Scientist: A histidine juts from a helix of the target, a GIY-YIG nuclease family protein from Adlercreutzia mucosicola, and an 81-residue minibinder lays a tyrosine against it.

The target's sequence is MYVLECVDGSLYTGYAVDVQARLAVHNAGRGAKYTRARLPVSLLAFAEFPTKHDAMHAEYVFKQLTRNEKDALLARASHSSLAEALAELLG

The starting binder is SEEAEELLEELKEKNPKAYEEIKIYYKYQYGDDEEAREDFLDKSEEDKAELIKENFSDVKGLTKADIKLMVKAIKAMIKAQ

This is the structural model for those sequences.
Amino acid sequence: MYVLECVDGSLYTGYAVDVQARLAVHNAGRGAKYTRARLPVSLLAFAEFPTKHDAMHAEYVFKQLTRNEKDALLARASHSSLAEALAELLG
Amino acid sequence: SEEAEELLEELKEKNPKAYEEIKIYYKYQYGDDEEAREDFLDKSEEDKAELIKENFSDVKGLTKADIKLMVKAIKAMIKAQ
């Protein structure tokens, strides 16, 4: 799963097997409608998981967080990884 | 929907792993997210295929025909919702 920061400071969360490839697609204007309206976007954080199911579940959980909760989680991820921060939240 | 089920059964015969993975993928990416469903339908057919190819690159034996079938199946599942 990955988190983008859009030009207006808003966040976009997605799932991808290859995050760098998906980032390039977003910035080429071939991504989601949300990001196409808010280019350029930058990779703020990403997390890798052992299975596709785990990655998609982590994305799902992150999307449901409030902006304040997302900001707090991303701030903790700067001292570790986003995967570790999500595990602490779920644990 | 009957169209989505027929497409999924065809996929199962061609690539059983993709059949299992696409059902999980649909649930998480599109099941509860109307904006994501609309966004997928708005993509060009080339961009739809590229997205599916990328997100199933870990599945062995996927052909271009399989990817086209998967795109059709996702479209049918979205339309049935």

What surrounds that histidine?

Colleague: All structures and outcomes here are computed, so real binding may differ. Binder Tyr28 hydrogen-bonds to that residue, His53, and packs against it and the target's Met56, His57 and Tyr60. Nearby, the target presents Tyr15, a loop from Arg30 to Ala32, and many positive charges.

Scientist: What does Gln29Asn do in the binder's second helix?

Colleague: It is predicted to bind far worse. Gln29 rests on target Tyr15 and hydrogen-bonds to Glu59, whereas the variant has no reliably modelled position on the target. Asparagine keeps the amide but is one carbon shorter, so reach probably matters.

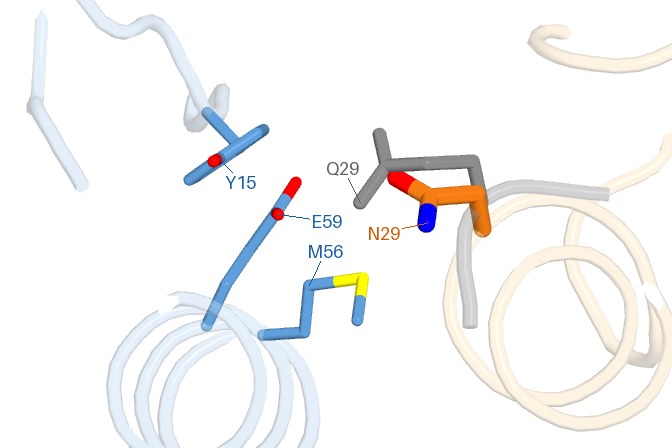
Gln29Asn near target Tyr15, Met56 and Glu59, with the old side chain gray, the new one orange and target residues blue. Throughout, dashed lines are the polar contacts of just the one model drawn; only those that persist from model to model count as bonds in the text.

Scientist: And Lys43Phe, in a binder loop?

Colleague: Computed binding goes up sharply. Lys43 hydrogen-bonds to the backbone of target Gly31 but sits near the like charge of Arg22. Phenylalanine packs against Gly31 instead, and binder Asp58 gains packing with target Lys52. Relieving repulsion and covering the exposed backbone of a glycine may both help. This becomes the best design so far.

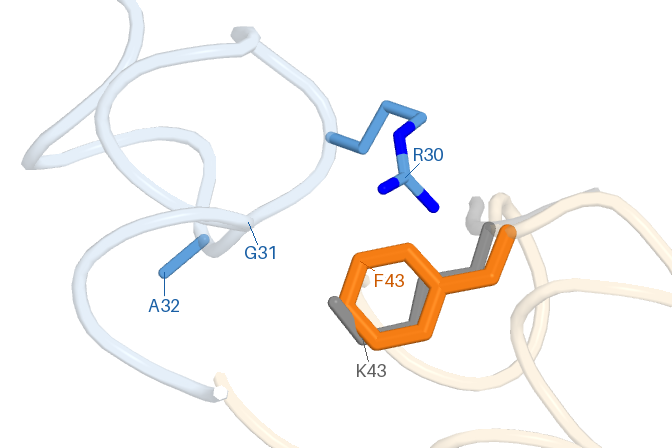
Lys43Phe beside target Arg30, Gly31 and Ala32.

Scientist: With Phe43 in place, what about Asp66Gln in the fifth helix?

Colleague: It is predicted to be tolerated, with no real change. Neither side chain keeps contact with the target. Elsewhere, binder Glu38 gains a salt bridge to target Lys33, while binder Glu50 loses its bridge to Arg30. Asp66 stays.

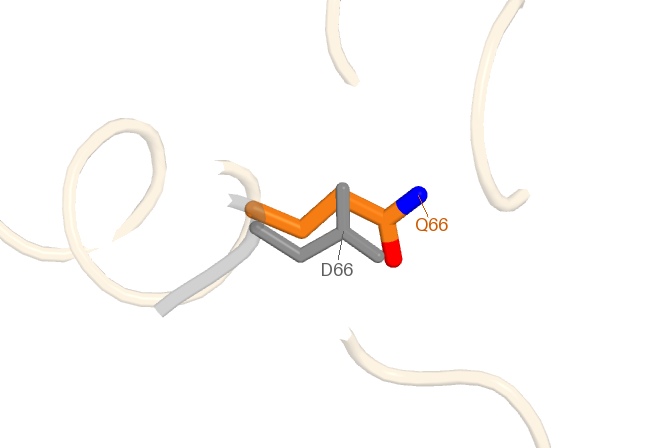
Asp66Gln, with no target residue close enough to draw.

Scientist: How does Glu54Thr fare in the fourth helix?

Colleague: It is predicted to bind worse. Glu54 forms a salt bridge with target Arg22, but the short, neutral threonine only grazes Val17. The binder's Glu50 bridge to Arg30 also goes. Leaving Arg22 without its acidic partner is a likely cost.

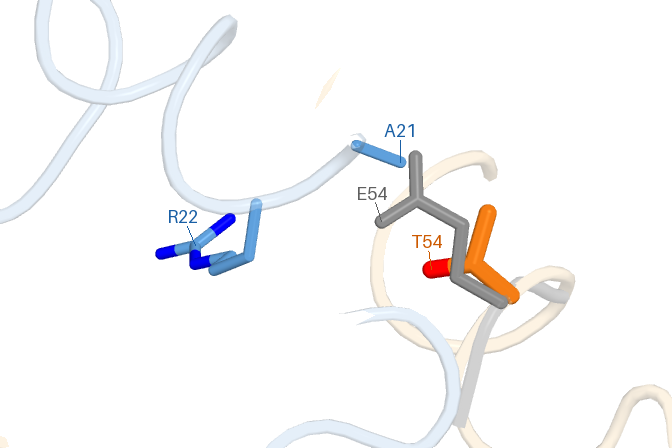
Glu54Thr beside target Ala21 and Arg22.

Scientist: What about Leu51Phe in the same helix?

Colleague: Computed binding drops steeply. Leu51 only brushes target Arg22, and phenylalanine packs against it more fully. However, binder Tyr25 loses its packing on target Tyr15, and target Lys52 loses both packing from binder Asp58 and a salt bridge from binder Glu21. The ring may gain its local contact by shifting the rest of the interface.

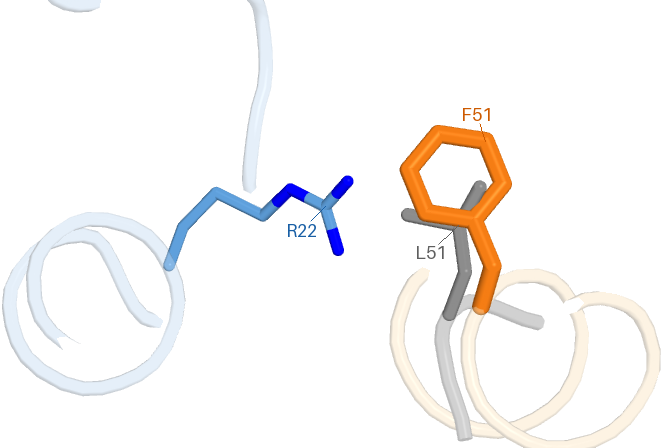
Leu51Phe beside target Arg22.

Scientist: And Phe56Tyr, further along that helix?

Colleague: That mutation is predicted to be damaging. Either ring makes only slight contact with target Lys52. Binder Asp58 stops packing on that lysine, while binder Glu38 gains a bridge to Lys33. The added hydroxyl finds no target partner, but the contacts don't clearly explain the decline.

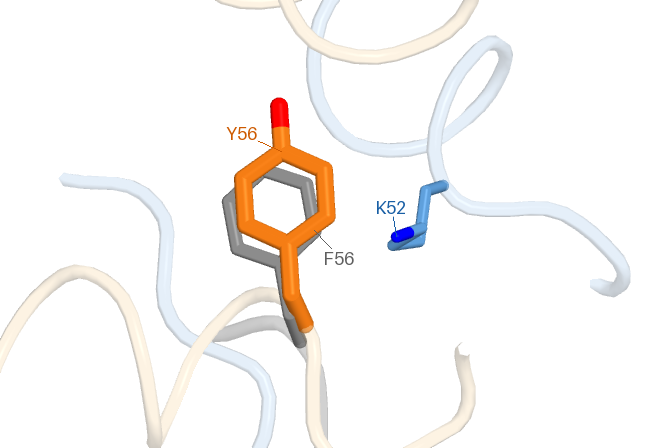
Phe56Tyr beside target Lys52.

Scientist: What happens with Asp39Gly in the third helix?

Colleague: The variant is predicted to bind much worse. Asp39 packs on target Ala32 and hydrogen-bonds to the backbone of Lys33. With glycine, the placement of the binder becomes uncertain. Removing the side chain probably releases this hold on the target, and glycine may also loosen the helix.

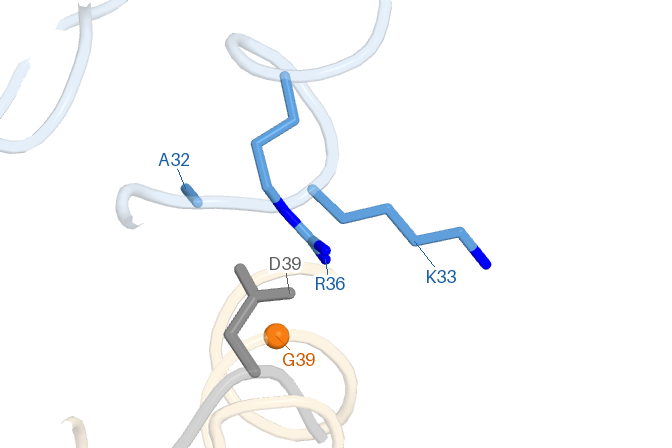
Asp39Gly near target Ala32, Lys33 and Arg36.

Scientist: How about Asp58Glu, in the loop after the fourth helix?

Colleague: Computed binding is about the same. Aspartate both packs on target Lys52 and forms a salt bridge with it, while glutamate keeps just the bridge. Binder Glu21 and Glu50 lose their bridges to Lys52 and Arg30, respectively. Keeping the charge appears sufficient, but brings no gain, so Asp58 remains.

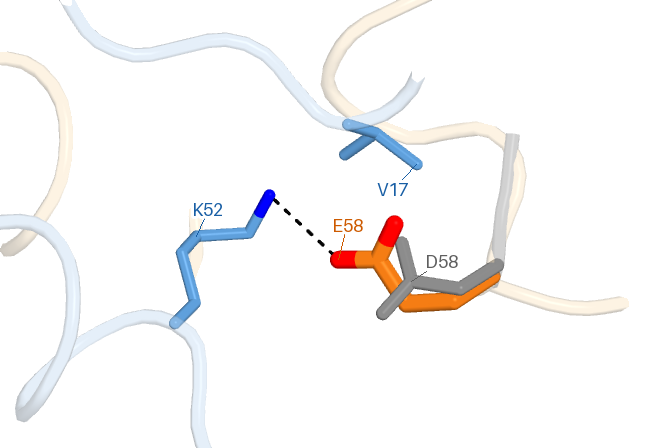
Asp58Glu near target Val17 and Lys52.

Scientist: What does Asp47Phe do in the fourth helix?

Colleague: It is predicted to be severely damaging. Asp47 forms a salt bridge with target Arg30, and with phenylalanine no dependable arrangement of the complex emerges. A ring can lie against arginine but cannot balance its charge. Either the lost bridge or the added bulk could be responsible.

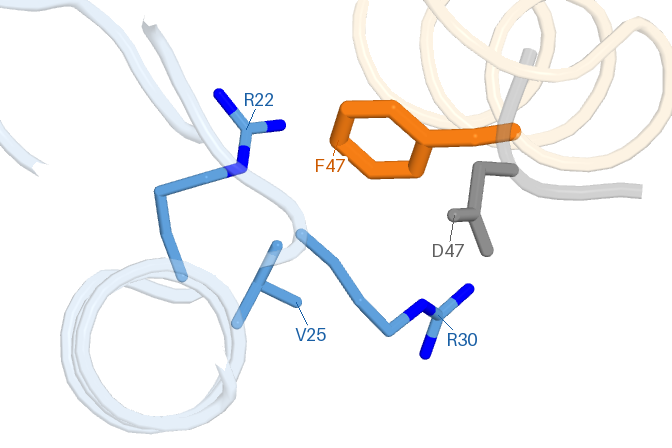
Asp47Phe near target Arg22, Val25 and Arg30.

Scientist: And Glu21Trp in the second helix?

Colleague: Computed binding goes down. In the best design so far, Glu21 forms a salt bridge with target Lys52, and tryptophan replaces that with packing. Lysine's hydrocarbon stem can accept a nonpolar neighbour, but this large, rigid ring seems to fit too poorly to repay the lost bridge.

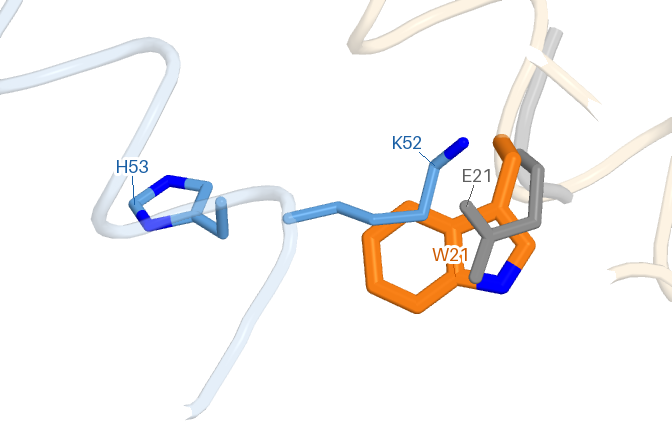
Glu21Trp beside target Lys52 and His53.

Scientist: What about Leu51Ala?

Colleague: It is predicted to bind far worse. Like leucine, alanine makes only glancing contact with target Arg22. Binder Glu54 now sits near the like charge of target Asp18, while the binder's Glu50 bridge to Arg30 and Asp58 packing on Lys52 disappear. Since larger and smaller replacements both fare badly, leucine may be the size that keeps this helix seated.

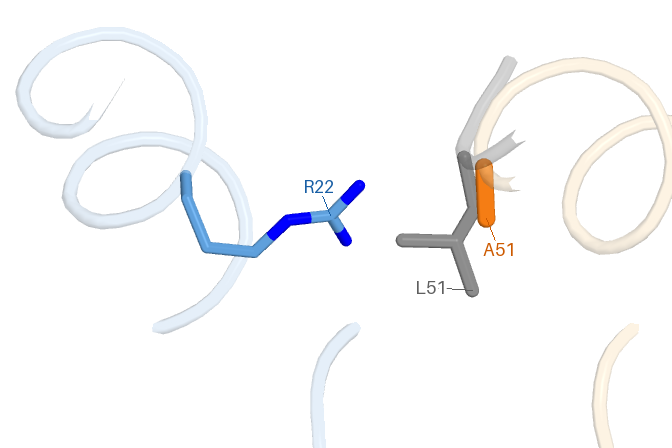
Leu51Ala beside target Arg22.

Scientist: How does Asp39Trp turn out?

Colleague: Computed binding falls a long way. In place of aspartate's contacts with target Ala32 and the Lys33 backbone, there is no trustworthy model of the interface. Neither glycine nor tryptophan can accept a hydrogen bond through a side chain, which suggests this spot wants a compact polar group.

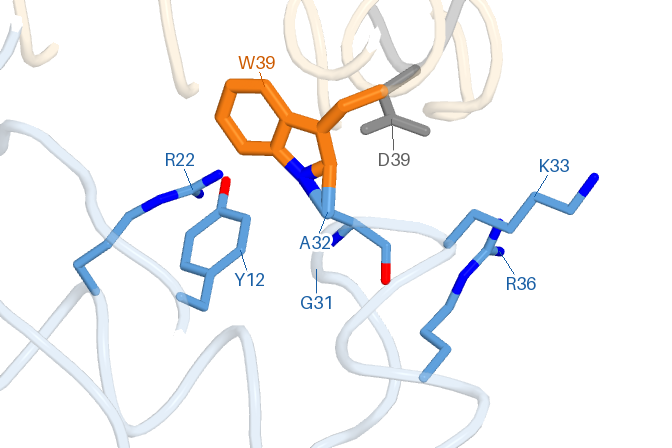
Asp39Trp near target Tyr12, Arg22, Gly31, Ala32, Lys33 and Arg36.

Scientist: And Glu54Ile?

Colleague: It is predicted to be strongly damaging. Isoleucine packs on target Ala21 but gives up the salt bridge to Arg22. Binder Tyr28 also loses contact with Tyr60, and binder Glu50 with Arg30. Isoleucine and threonine both lack the charge and branch close to the backbone, which suits helices less well, so both features may contribute.

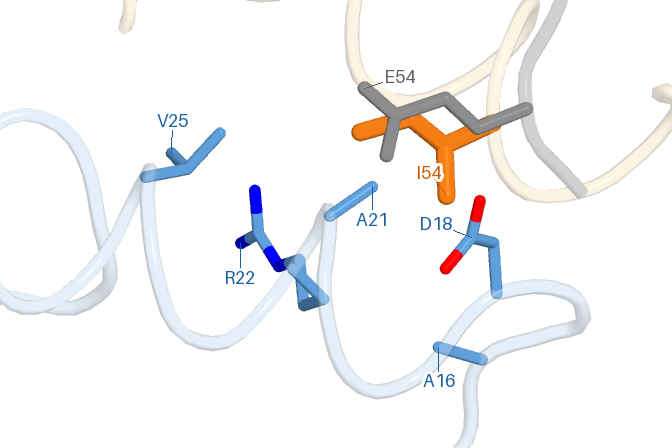
Glu54Ile near target Ala16, Asp18, Ala21, Arg22 and Val25.

Scientist: What does Glu21Leu do?

Colleague: It is predicted to bind better. Leucine trades the salt bridge with target Lys52 for packing. Binder Phe56 now packs on Lys52 too, and binder Ile24 on Met56, although binder Gln29 loses its packing on Tyr15. Tryptophan also contacts the lysine, so the difference is probably fit, with the smaller leucine letting its neighbours close in. This becomes the best design so far, carrying Glu21Leu/Lys43Phe.

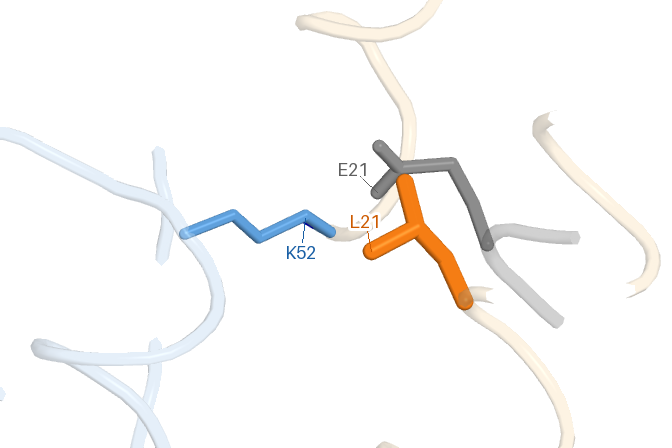
Glu21Leu beside target Lys52.

Scientist: On that design, what about Asn55Asp in the fourth helix?

Colleague: Computed binding is essentially unchanged. Both residues pack on target Tyr15 and make a backbone hydrogen bond with Lys52. Aspartate adds a salt bridge to Arg22, and binder Glu54 gains a hydrogen bond to the backbone of target Asp18, but binder Tyr25 comes off Tyr15. The gains and loss may cancel, and Asn55 is kept.

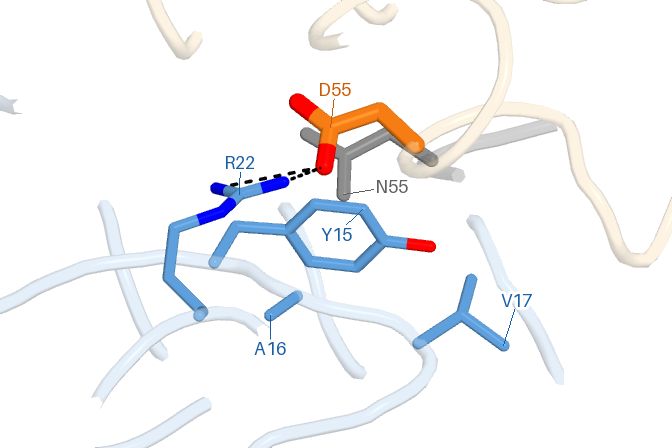
Asn55Asp near target Tyr15, Ala16, Val17 and Arg22.

Scientist: And Ala65Glu in the fifth helix?

Colleague: It is predicted to be tolerated, without benefit. Neither residue has a lasting contact with the target, so the new charge is probably too remote to help. Ala65 stays.

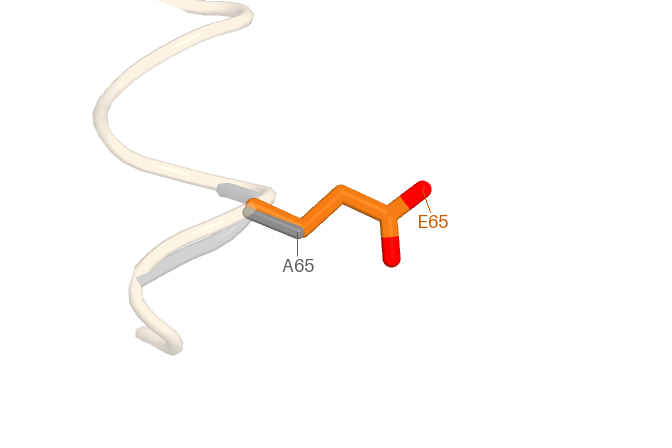
Ala65Glu, with no target residue within drawing range.

Scientist: What happens with Asp58Ser?

Colleague: The variant is predicted to bind far worse. Asp58 packs and forms a salt bridge with target Lys52, whereas serine leaves the binder without a convincing placement. Glutamate's earlier tolerance suggests that charge is the key. It may matter all the more now that binder position 21 is no longer acidic.

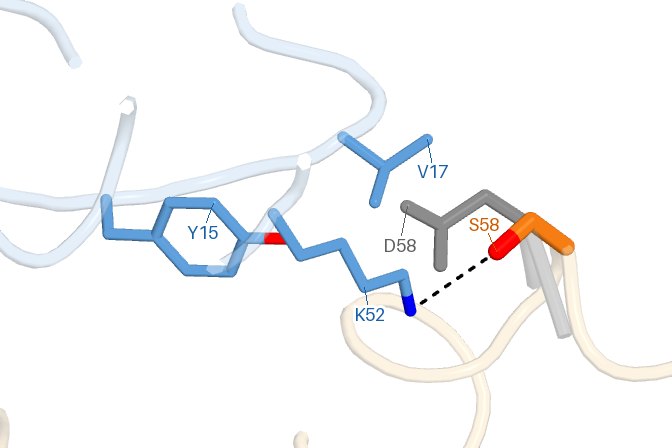
Asp58Ser near target Tyr15, Val17 and Lys52.

Scientist: Which design comes out best overall?

Colleague: The one carrying Glu21Leu/Lys43Phe. It is predicted to bind far better than the start, and its interface is modelled with confidence.

Its sequence is SEEAEELLEELKEKNPKAYELIKIYYKYQYGDDEEAREDFLDFSEEDKAELIKENFSDVKGLTKADIKLMVKAIKAMIKAQ

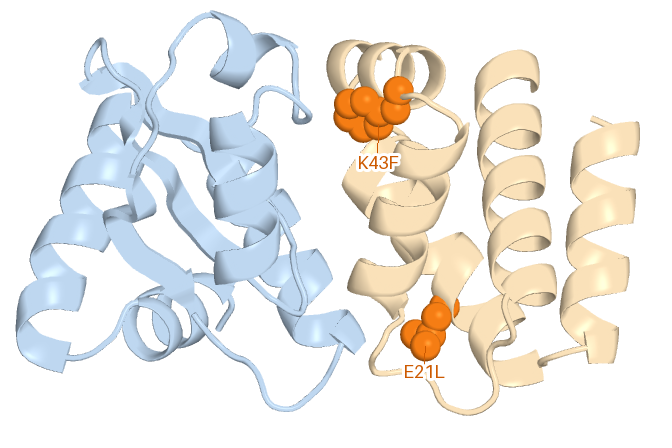
The final complex, with the target pale blue, the binder pale orange and the changed side chains, Leu21 and Phe43, as orange spheres.

Scientist: So what does this target want from a binder?

Colleague: The predictions favor acidic side chains facing its positive charges: binder Asp47 at Arg30, Glu54 at Arg22, and aspartate or glutamate at position 58 against Lys52. They also favor compact Asp39 at the Lys33 backbone and the full reach of Gln29 toward Glu59. The binder's Glu50 bridge to Arg30 seems more dispensable.

For packing, they favor binder Phe43 over target Gly31, Leu51 beside Arg22, and Leu21 with Phe56 along Lys52. Binder Ile24, Tyr25 and Tyr28 cover the patch formed by Tyr15, His53, Met56, His57 and Tyr60, though no variant tests them directly.

In the binder, the predictions argue against lysine at 43, tryptophan at 21, tyrosine at 56, resizing Leu51, shortening Gln29, and neutral replacements at 39, 47, 54 or 58. An added contact is expected to help only when the surrounding interface still fits.